Engineer: The target is a NUDIX hydrolase from Planctomycetota, with this sequence: MPDLWANTRVIGLIQRFDNAYLVCRAAGDPTVPWTFPTGETAPGESCEAAMRRCGESLLGMRLEIDVGQPPIAAVLEGRPMTLRYFFCGVLGERPPQPPRVEHRWVRKDELLTLPVDPLHADVIRWLAQQPL

The starting minibinder is: MSSLRFFFPTGLDPDSKEGRILNAKYQVAGVFRFQGRRLRVLLEEADAGDEEAAAEYRLARRHFDRNLRIARRYFRRQAQ

This is the structural model for those sequences.
Amino acid sequence: MPDLWANTRVIGLIQRFDNAYLVCRAAGDPTVPWTFPTGETAPGESCEAAMRRCGESLLGMRLEIDVGQPPIAAVLEGRPMTLRYFFCGVLGERPPQPPRVEHRWVRKDELLTLPVDPLHADVIRWLAQQPL
Amino acid sequence: MSSLRFFFPTGLDPDSKEGRILNAKYQVAGVFRFQGRRLRVLLEEADAGDEEAAAEYRLARRHFDRNLRIARRYFRRQAQ
Repeated sequence: MPDLWANTRVIGLIQRFDNAYLVCRAAGDPTVPWTFPTGETAPGESCEAAMRRCGESLLGMRLEIDVGQPPIAAVLEGRPMTLRYFFCGVLGERPPQPPRVEHRWVRKDELLTLPVDPLHADVIRWLAQQPL
Repeated sequence: MSSLRFFFPTGLDPDSKEGRILNAKYQVAGVFRFQGRRLRVLLEEADAGDEEAAAEYRLARRHFDRNLRIARRYFRRQAQ
């Protein structure tokens, strides 16, 4: 994959009113660890637009995107990447199409014990420390 | 696997008490911003006669009010 443009993976920390976070995984495979909803920016697409697109395409949810975190350098599957986490709420679940992924709403304390992609271990620990 | 640090950029040591408190303030402010926007949408829909929105608003408002109490208690405890 060419590195001529910054490869940015946007990751949604989508929170419900009861402070549960949305985790997802490919449908029909219980061996896959849970992850946060994610996607990569397309050429010329802002990170916020990519995050909104991912919410709609993966989950059928319109997201309210609040604050993007600073970019984080990472290596994913041997490939250098930039990660950006976004805090999100749900503006509405318009009924466009069925979700493309299996998803669950989980409490922060459950995130600490759920088999989640280890990429997110630091953010899960950080979330557990926050009041909400 | 490399360790990823996650925190709001505050200029403070994120492992310090002061850095953790400021990070918590930013996180709480963000939560209330998007929850407040969702409550306004639900209230407008309820006022227009949508009974499902009215039910959702009442539940969401209860959670929002509880979140306010949790946040106030947390920051009061930090200031002691």

Analyst: All structures and binding effects here are computed predictions, not experimental findings.

Engineer: The first mutant carries N23Y and Y74W. Binder Asn23, in helix 1, touches target Trp126, and binder Tyr74, in helix 2, touches target Pro131. What happens?

Analyst: The pair is predicted to be harmless, with no gain, so the starting design stays. Both new rings keep the old partners, suggesting there is room for them, though binder Phe8 loses target Phe87 and Trp126.

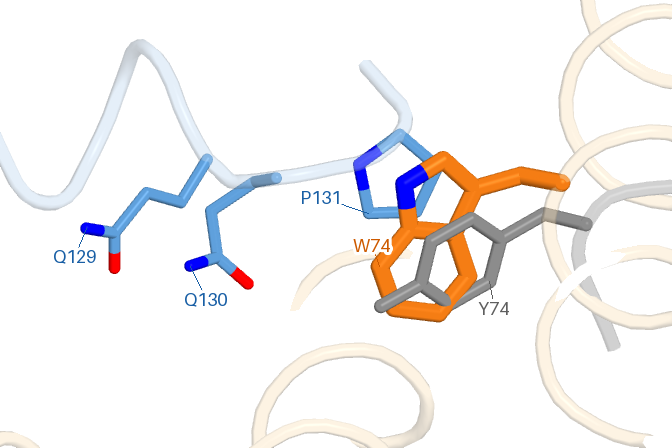
Y74W beside target Gln129, Gln130 and Pro131, with the old side chain gray, the new one orange and target residues blue. These views use one predicted model apiece and draw its polar contacts as dashes; the description keeps to bonds found in a majority of the models.

Engineer: What about F8Y with A60S? Phe8, in the binder's N-terminal loop, lies against target Val67, Gln69, Phe87 and Trp126. Ala60, in helix 2, meets target Phe17.

Analyst: Predicted binding hardly changes, and neither is kept. Tyr8 retains all those partners except Gln69, and Ser60 still meets Phe17. Both resemble the residues they replace, which probably explains the tolerance.

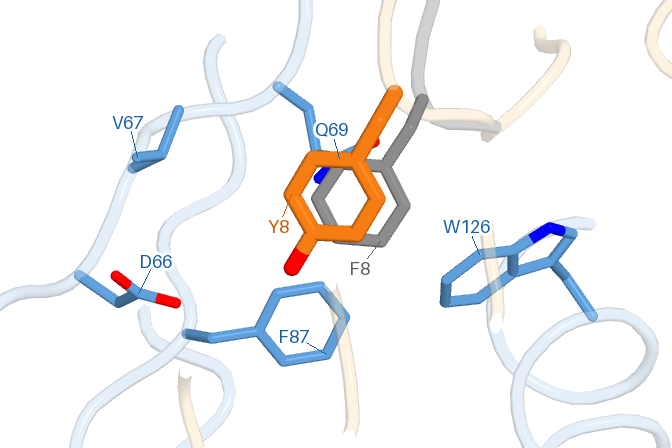
F8Y among target Asp66, Val67, Gln69, Phe87 and Trp126.

Engineer: Next come R5K and F34D. Loop residue Arg5 grazes target Ile72 and Asp122, while Phe34, in helix 1, rests against target Gln15, Glu64, Cys88 and Gly89.

Analyst: This mutant is expected to be a far weaker binder and is dropped. It has no reliable placement on the target. Aspartate would put a negative charge near target Glu64 and Asp66 in place of a hydrophobic ring, a plausible cause, though R5K may contribute.

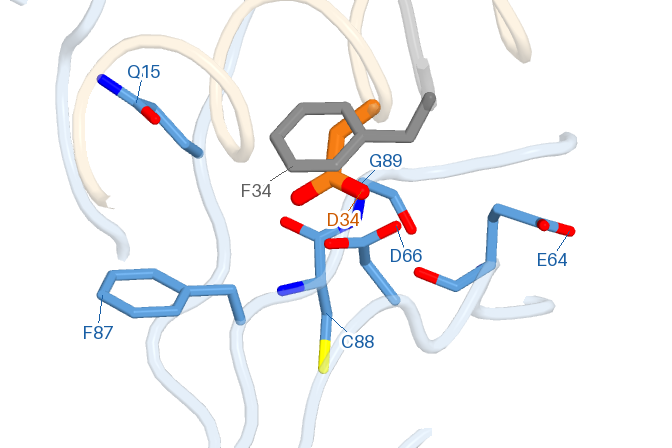
F34D laid onto the earlier design's pose, with target Gln15, Glu64, Asp66, Phe87, Cys88 and Gly89.

Engineer: And F34E at that same site, with F7Y? The loop's Phe7 only brushes target Gln69, Pro70 and Trp126.

Analyst: These are predicted to weaken binding greatly, so they are discarded. The binder sits differently, and neither new residue holds a consistent contact. Two mutants with an acid at position 34 now suggest that this acidic patch disfavors negative charge.

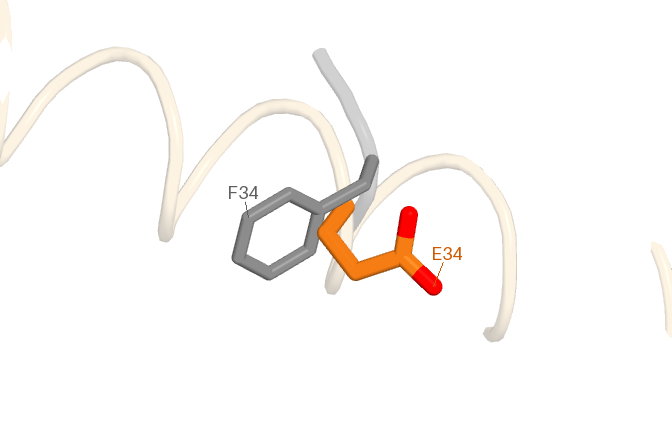
F34E with the old binder laid onto the new pose, and no target residue near enough to draw.

Engineer: Suppose that lightly engaged Phe7 changes through F7W, alongside Q35L. Gln35, in helix 1, touches target Phe17.

Analyst: The mutant is predicted to bind worse and is set aside. Trp7 makes a backbone hydrogen bond to target Gln69, and Leu35 keeps Phe17. However, binder Phe8 loses Gln69, Arg38 loses target Leu91, and Leu39 loses Phe17. These scattered losses may outweigh the new bond.

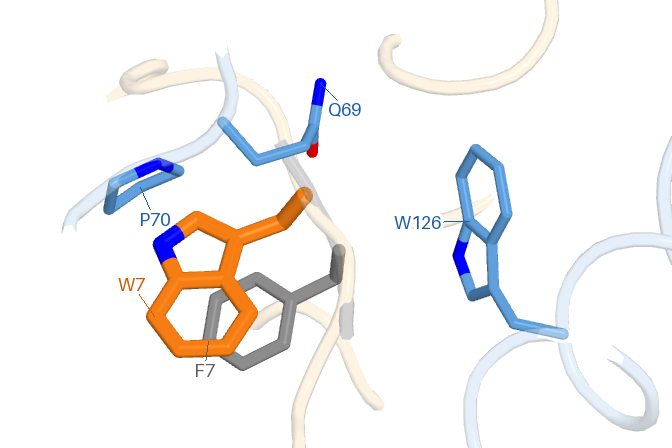
F7W near target Gln69, Pro70 and Trp126.

Engineer: How do L4P and Q27F fare? Loop residue Leu4 contacts target Ile72, Leu119 and Asp122, with a backbone hydrogen bond to Asp122. Gln27, in helix 1, meets target Trp126, Gln130 and Leu132.

Analyst: Together they are predicted to be helpful, giving the best design so far. Phe27 keeps glutamine's partners and adds target Phe87 and Leu127, so the ring seems to fill a hydrophobic hollow. Pro4 retains Ile72 and Leu119 but has no backbone NH to donate, and binder Ser3 and Phe6 now hydrogen-bond to Asp122. Neither substitution can be credited alone.

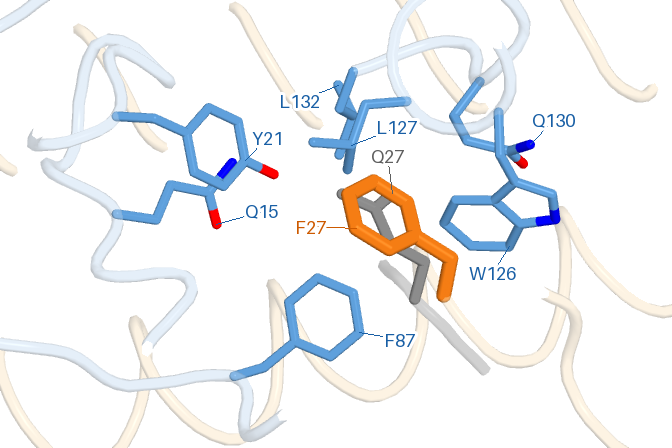
Q27F among target Gln15, Tyr21, Phe87, Trp126, Leu127, Gln130 and Leu132.

Engineer: On that background, consider F8H and N23Q. Phe8 now touches target Gln69, Phe87 and Trp126, and Asn23 lies against Trp126 and hydrogen-bonds to it.

Analyst: I expect a weaker binder, so neither carries forward. His8 finds no lasting contact, Gln23 touches Trp126 without the hydrogen bond, and the loop's bonds to target Asp122 disappear. A smaller, more polar ring may suit that aromatic surface poorly.

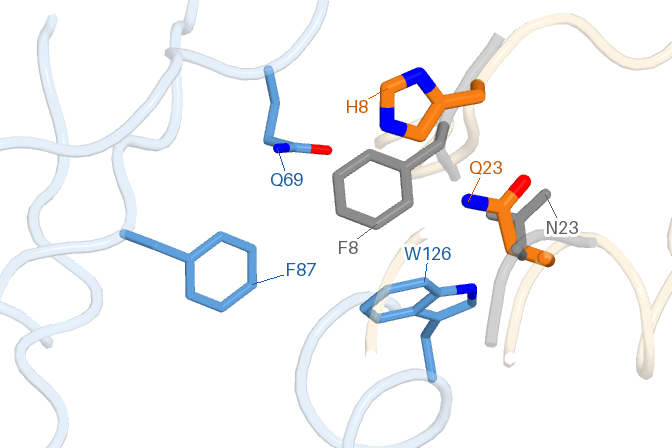
N23Q and F8H with target Gln69, Phe87 and Trp126.

Engineer: What of A60E and Y74V in helix 2, where Ala60 touches target Phe17 and Tyr74 touches target Pro131?

Analyst: That combination is predicted to be harmful and is left behind. Both positions keep their partners, while binder Ser3 and Asn23 lose hydrogen bonds elsewhere. Valine may cover the proline less well than a ring, or glutamate may dislike Phe17's nonpolar face, but the contacts don't settle it.

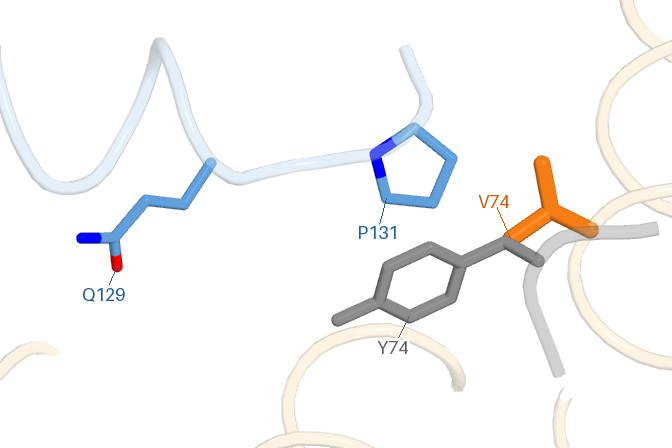
Y74V beside target Gln129 and Pro131.

Engineer: Then P4R with A24Q? Pro4 sits against target Ile72 and Leu119, and Ala24, in helix 1, started out beside target Pro131.

Analyst: The predicted effect is neutral, and the best design so far stands. Arg4 merely skims target Asp122, while Gln24 touches Pro131 and hydrogen-bonds to the backbone of target Gln129. Binder Phe7 takes over target Leu13 and Gln69 from Phe6, so gains and losses may cancel.

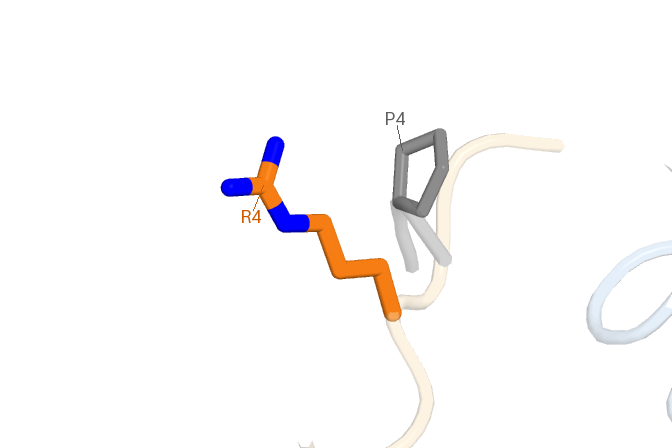
P4R with the old binder laid onto the new pose, and no target residue within drawing range.

Engineer: Take F8M and P9E, both in the loop. Phe8 contacts target Gln69, Phe87 and Trp126, and Pro9 contacts target Pro70.

Analyst: Binding is predicted to weaken, so both are rejected. The pose shifts, neither new residue stays on the target, and binder Pro4 loses target Ile72 and Leu119. Swapping two rings for flexible chains probably loosens the loop.

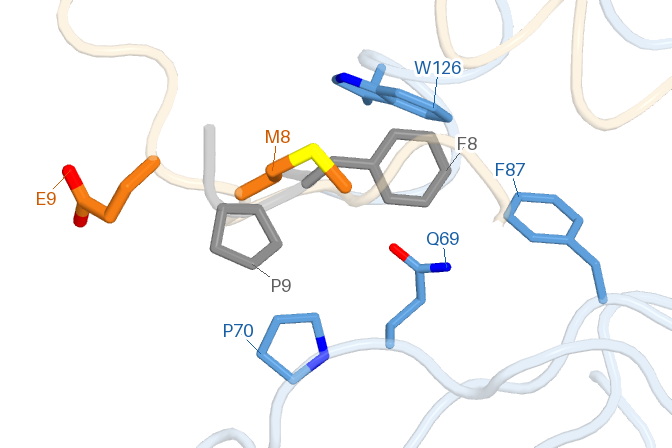
F8M and P9E near target Gln69, Pro70, Phe87 and Trp126.

Engineer: What if N23Q is paired with F34L? Asn23 has its hydrogen bond to target Trp126, and Phe34 currently touches target Glu64, Asp66 and Gly89.

Analyst: This pair is predicted to strengthen binding, and it becomes the best design so far. Gln23 keeps the hydrogen bond. Leu34 holds Glu64 and Asp66 and trades Gly89 for target Phe87 and Cys88, perhaps because a branched chain fits these strands more snugly. Binder Pro4 also moves onto target Asp122, Val123 and Trp126. N23Q appeared in a weaker mutant too, so its own contribution is unclear.

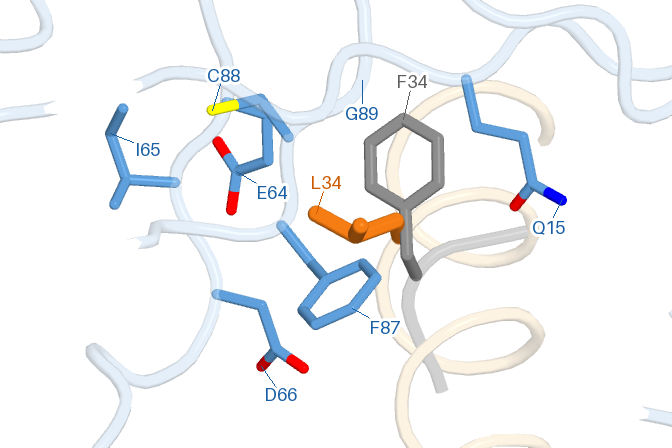
F34L among target Gln15, Glu64, Ile65, Asp66, Phe87, Cys88 and Gly89.

Engineer: From there, how about F27L and L34A? Phe27 touches target Phe87, Trp126, Leu127, Gln130 and Leu132, and Leu34 has the partners you just named.

Analyst: The mutant is predicted to bind worse, so Phe27 and Leu34 remain. Leu27 no longer reaches Leu127 or Leu132, and Ala34 only grazes target Glu64 and Asp66. The smaller side chains likely leave both sites underfilled.

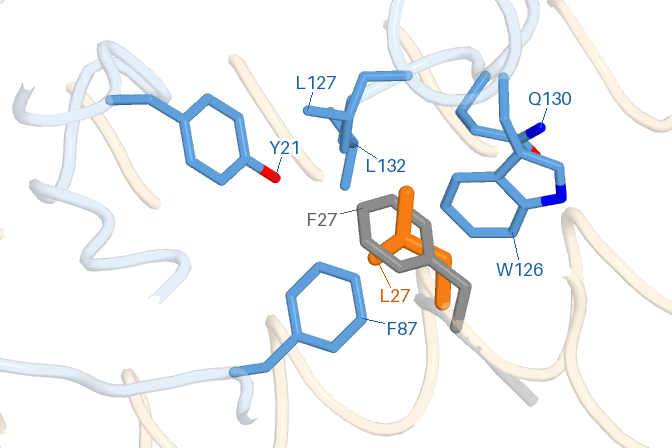
F27L with target Tyr21, Phe87, Trp126, Leu127, Gln130 and Leu132.

Engineer: G30E and R33K are both in helix 1. Gly30 is just within reach of target Asp66, and Arg33 forms a salt bridge with it.

Analyst: They are predicted to be harmless but no help, and are not adopted. Glu30 brings a like charge close to Asp66, yet Lys33 preserves the salt bridge and binder Arg37 adds another. Those positive neighbors may offset the repulsion.

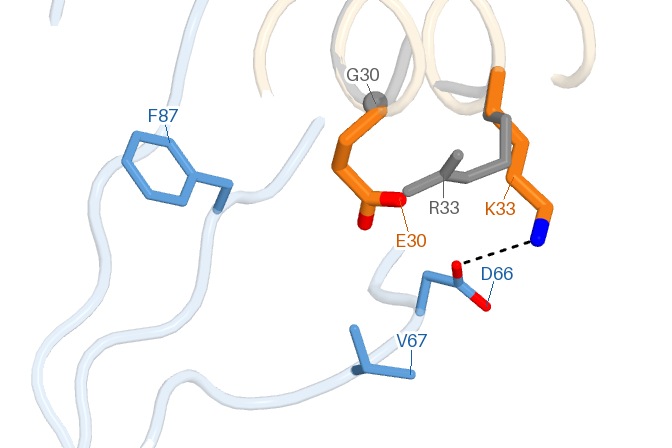
G30E and R33K near target Asp66, Val67 and Phe87.

Engineer: And F8L with H63K? Phe8 now touches target Val67, Gln69, Phe87 and Trp126, with a backbone hydrogen bond to Gln69. His63, in helix 2, meets target Phe17 and Asp18.

Analyst: Expected binding is about level, so the design is unchanged. Leu8 has no persistent contact, and Lys63 keeps only Phe17. Binder Phe6 picks up target Gln69 and Tyr85, which may compensate. A ring at position 8 therefore seems not to be indispensable.

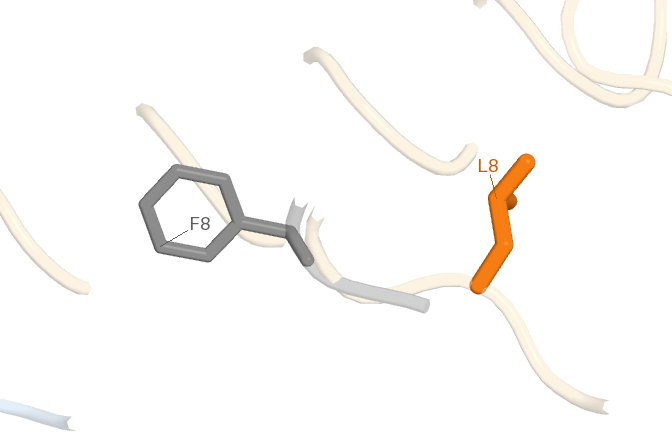
F8L with the old binder laid onto the new pose, and no target residue close enough to show.

Engineer: What do V28E and N67Y do? Val28, in helix 1, touches target Pro131 and Leu132. Asn67, in helix 2, also touches Leu132 and hydrogen-bonds to target Asn19 and the backbone of Phe17.

Analyst: They are predicted to be very harmful and are dropped. The pose shifts, and both new residues keep only Leu132. Tyrosine fails to reproduce the small amide's hydrogen bonds, and glutamate puts charge against a nonpolar patch. Either could be responsible.

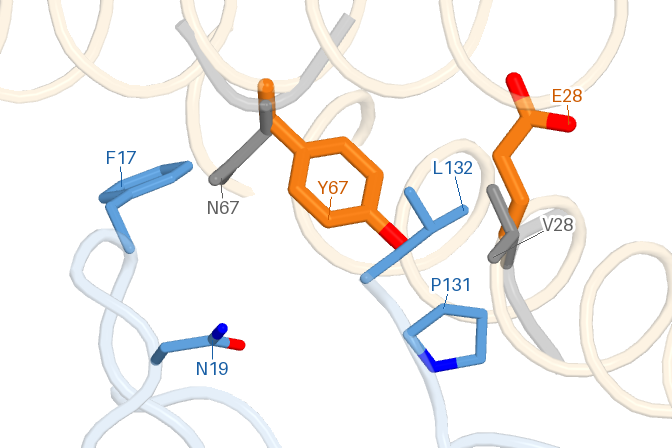
N67Y and V28E with target Phe17, Asn19, Pro131 and Leu132.

Engineer: How does Q35L do with Y74W? Gln35 touches target Phe17, and Tyr74 touches target Pro131.

Analyst: No real difference in binding is predicted, and neither is taken up. Both keep their partners, while binder Leu42 gains Phe17, and Ala24 and Phe75 gain Pro131. The extra contacts bring no evident benefit. This hints that F7W drove the earlier loss alongside Q35L, although the background differs.

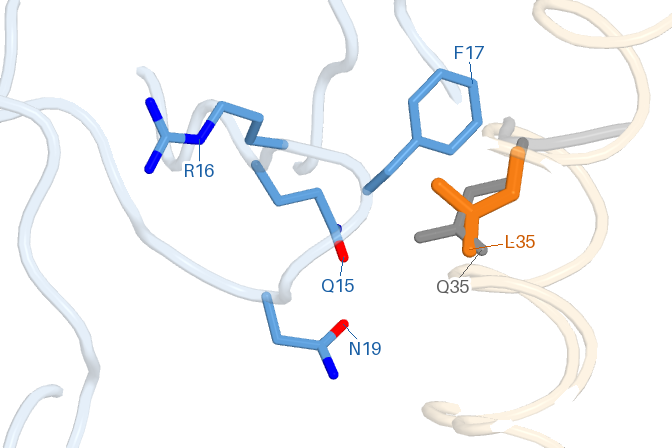
Q35L beside target Gln15, Arg16, Phe17 and Asn19.

Engineer: What about R5N and F8N in the loop? Arg5 brushes target Trp126, and Phe8 still spans target Val67, Gln69, Phe87 and Trp126.

Analyst: The expectation is a weaker binder, so both are discarded. Neither asparagine settles on the target, binder Pro4 loses target Val123 and its bond to Trp126, and Phe7 loses target Tyr85. A small polar residue probably cannot replace the ring's nonpolar surface.

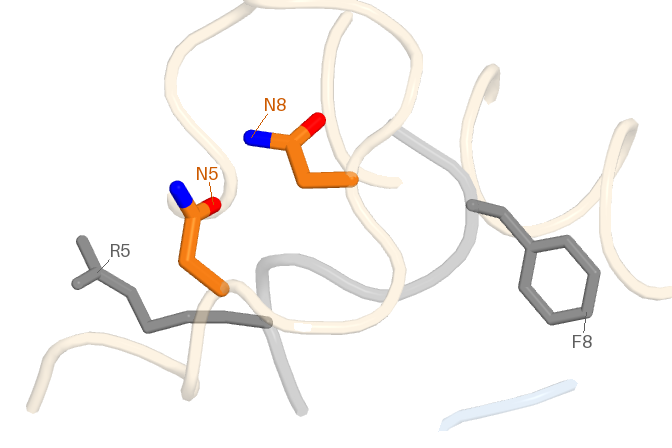
F8N and R5N with the old binder laid onto the new pose, and no target residue near enough to include.

Engineer: Which design is best overall?

Analyst: The one carrying L4P, N23Q, Q27F and F34L. It is predicted to bind far better than the start, with a confidently modelled interface. Its sequence is: MSSPRFFFPTGLDPDSKEGRILQAKYFVAGVFRLQGRRLRVLLEEADAGDEEAAAEYRLARRHFDRNLRIARRYFRRQAQ

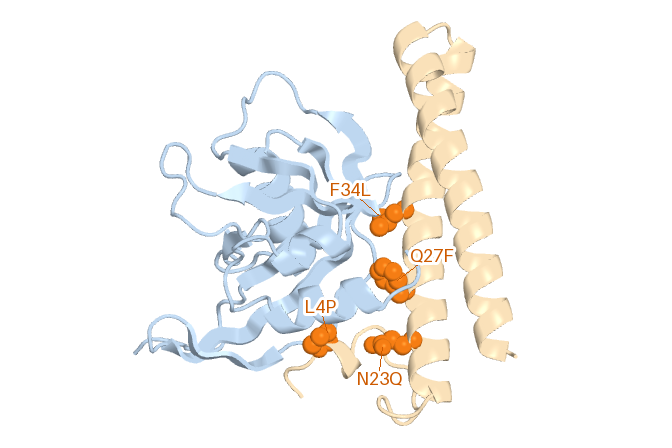
The final complex, with the target pale blue, the binder pale orange and side chains that differ from the start as orange spheres.

Engineer: So what does this target want from a binder?

Analyst: The predictions favor hydrophobic cover around target Phe87 and Trp126, supplied by binder Phe27 and the loop's Phe7 and Phe8, with Pro4 and Gln23 also against Trp126. Position 8 tolerates tyrosine or leucine, whereas mutants with histidine, methionine or asparagine there fare worse. Position 34 suits a sizable hydrophobic residue such as leucine, with positive side chains at 33 and 37 pairing with target Asp66 and Glu64. They also favor keeping nonpolar Val28 against target Pro131 and Leu132, an aromatic at 74, and Asn67's amide bonded to target Phe17 and Asn19.

Since every mutant changes two residues, these preferences are inferences. The changes to avoid appear to be an acid at 34, charge at 28 combined with bulk at 67, and shrinking 27 and 34 together.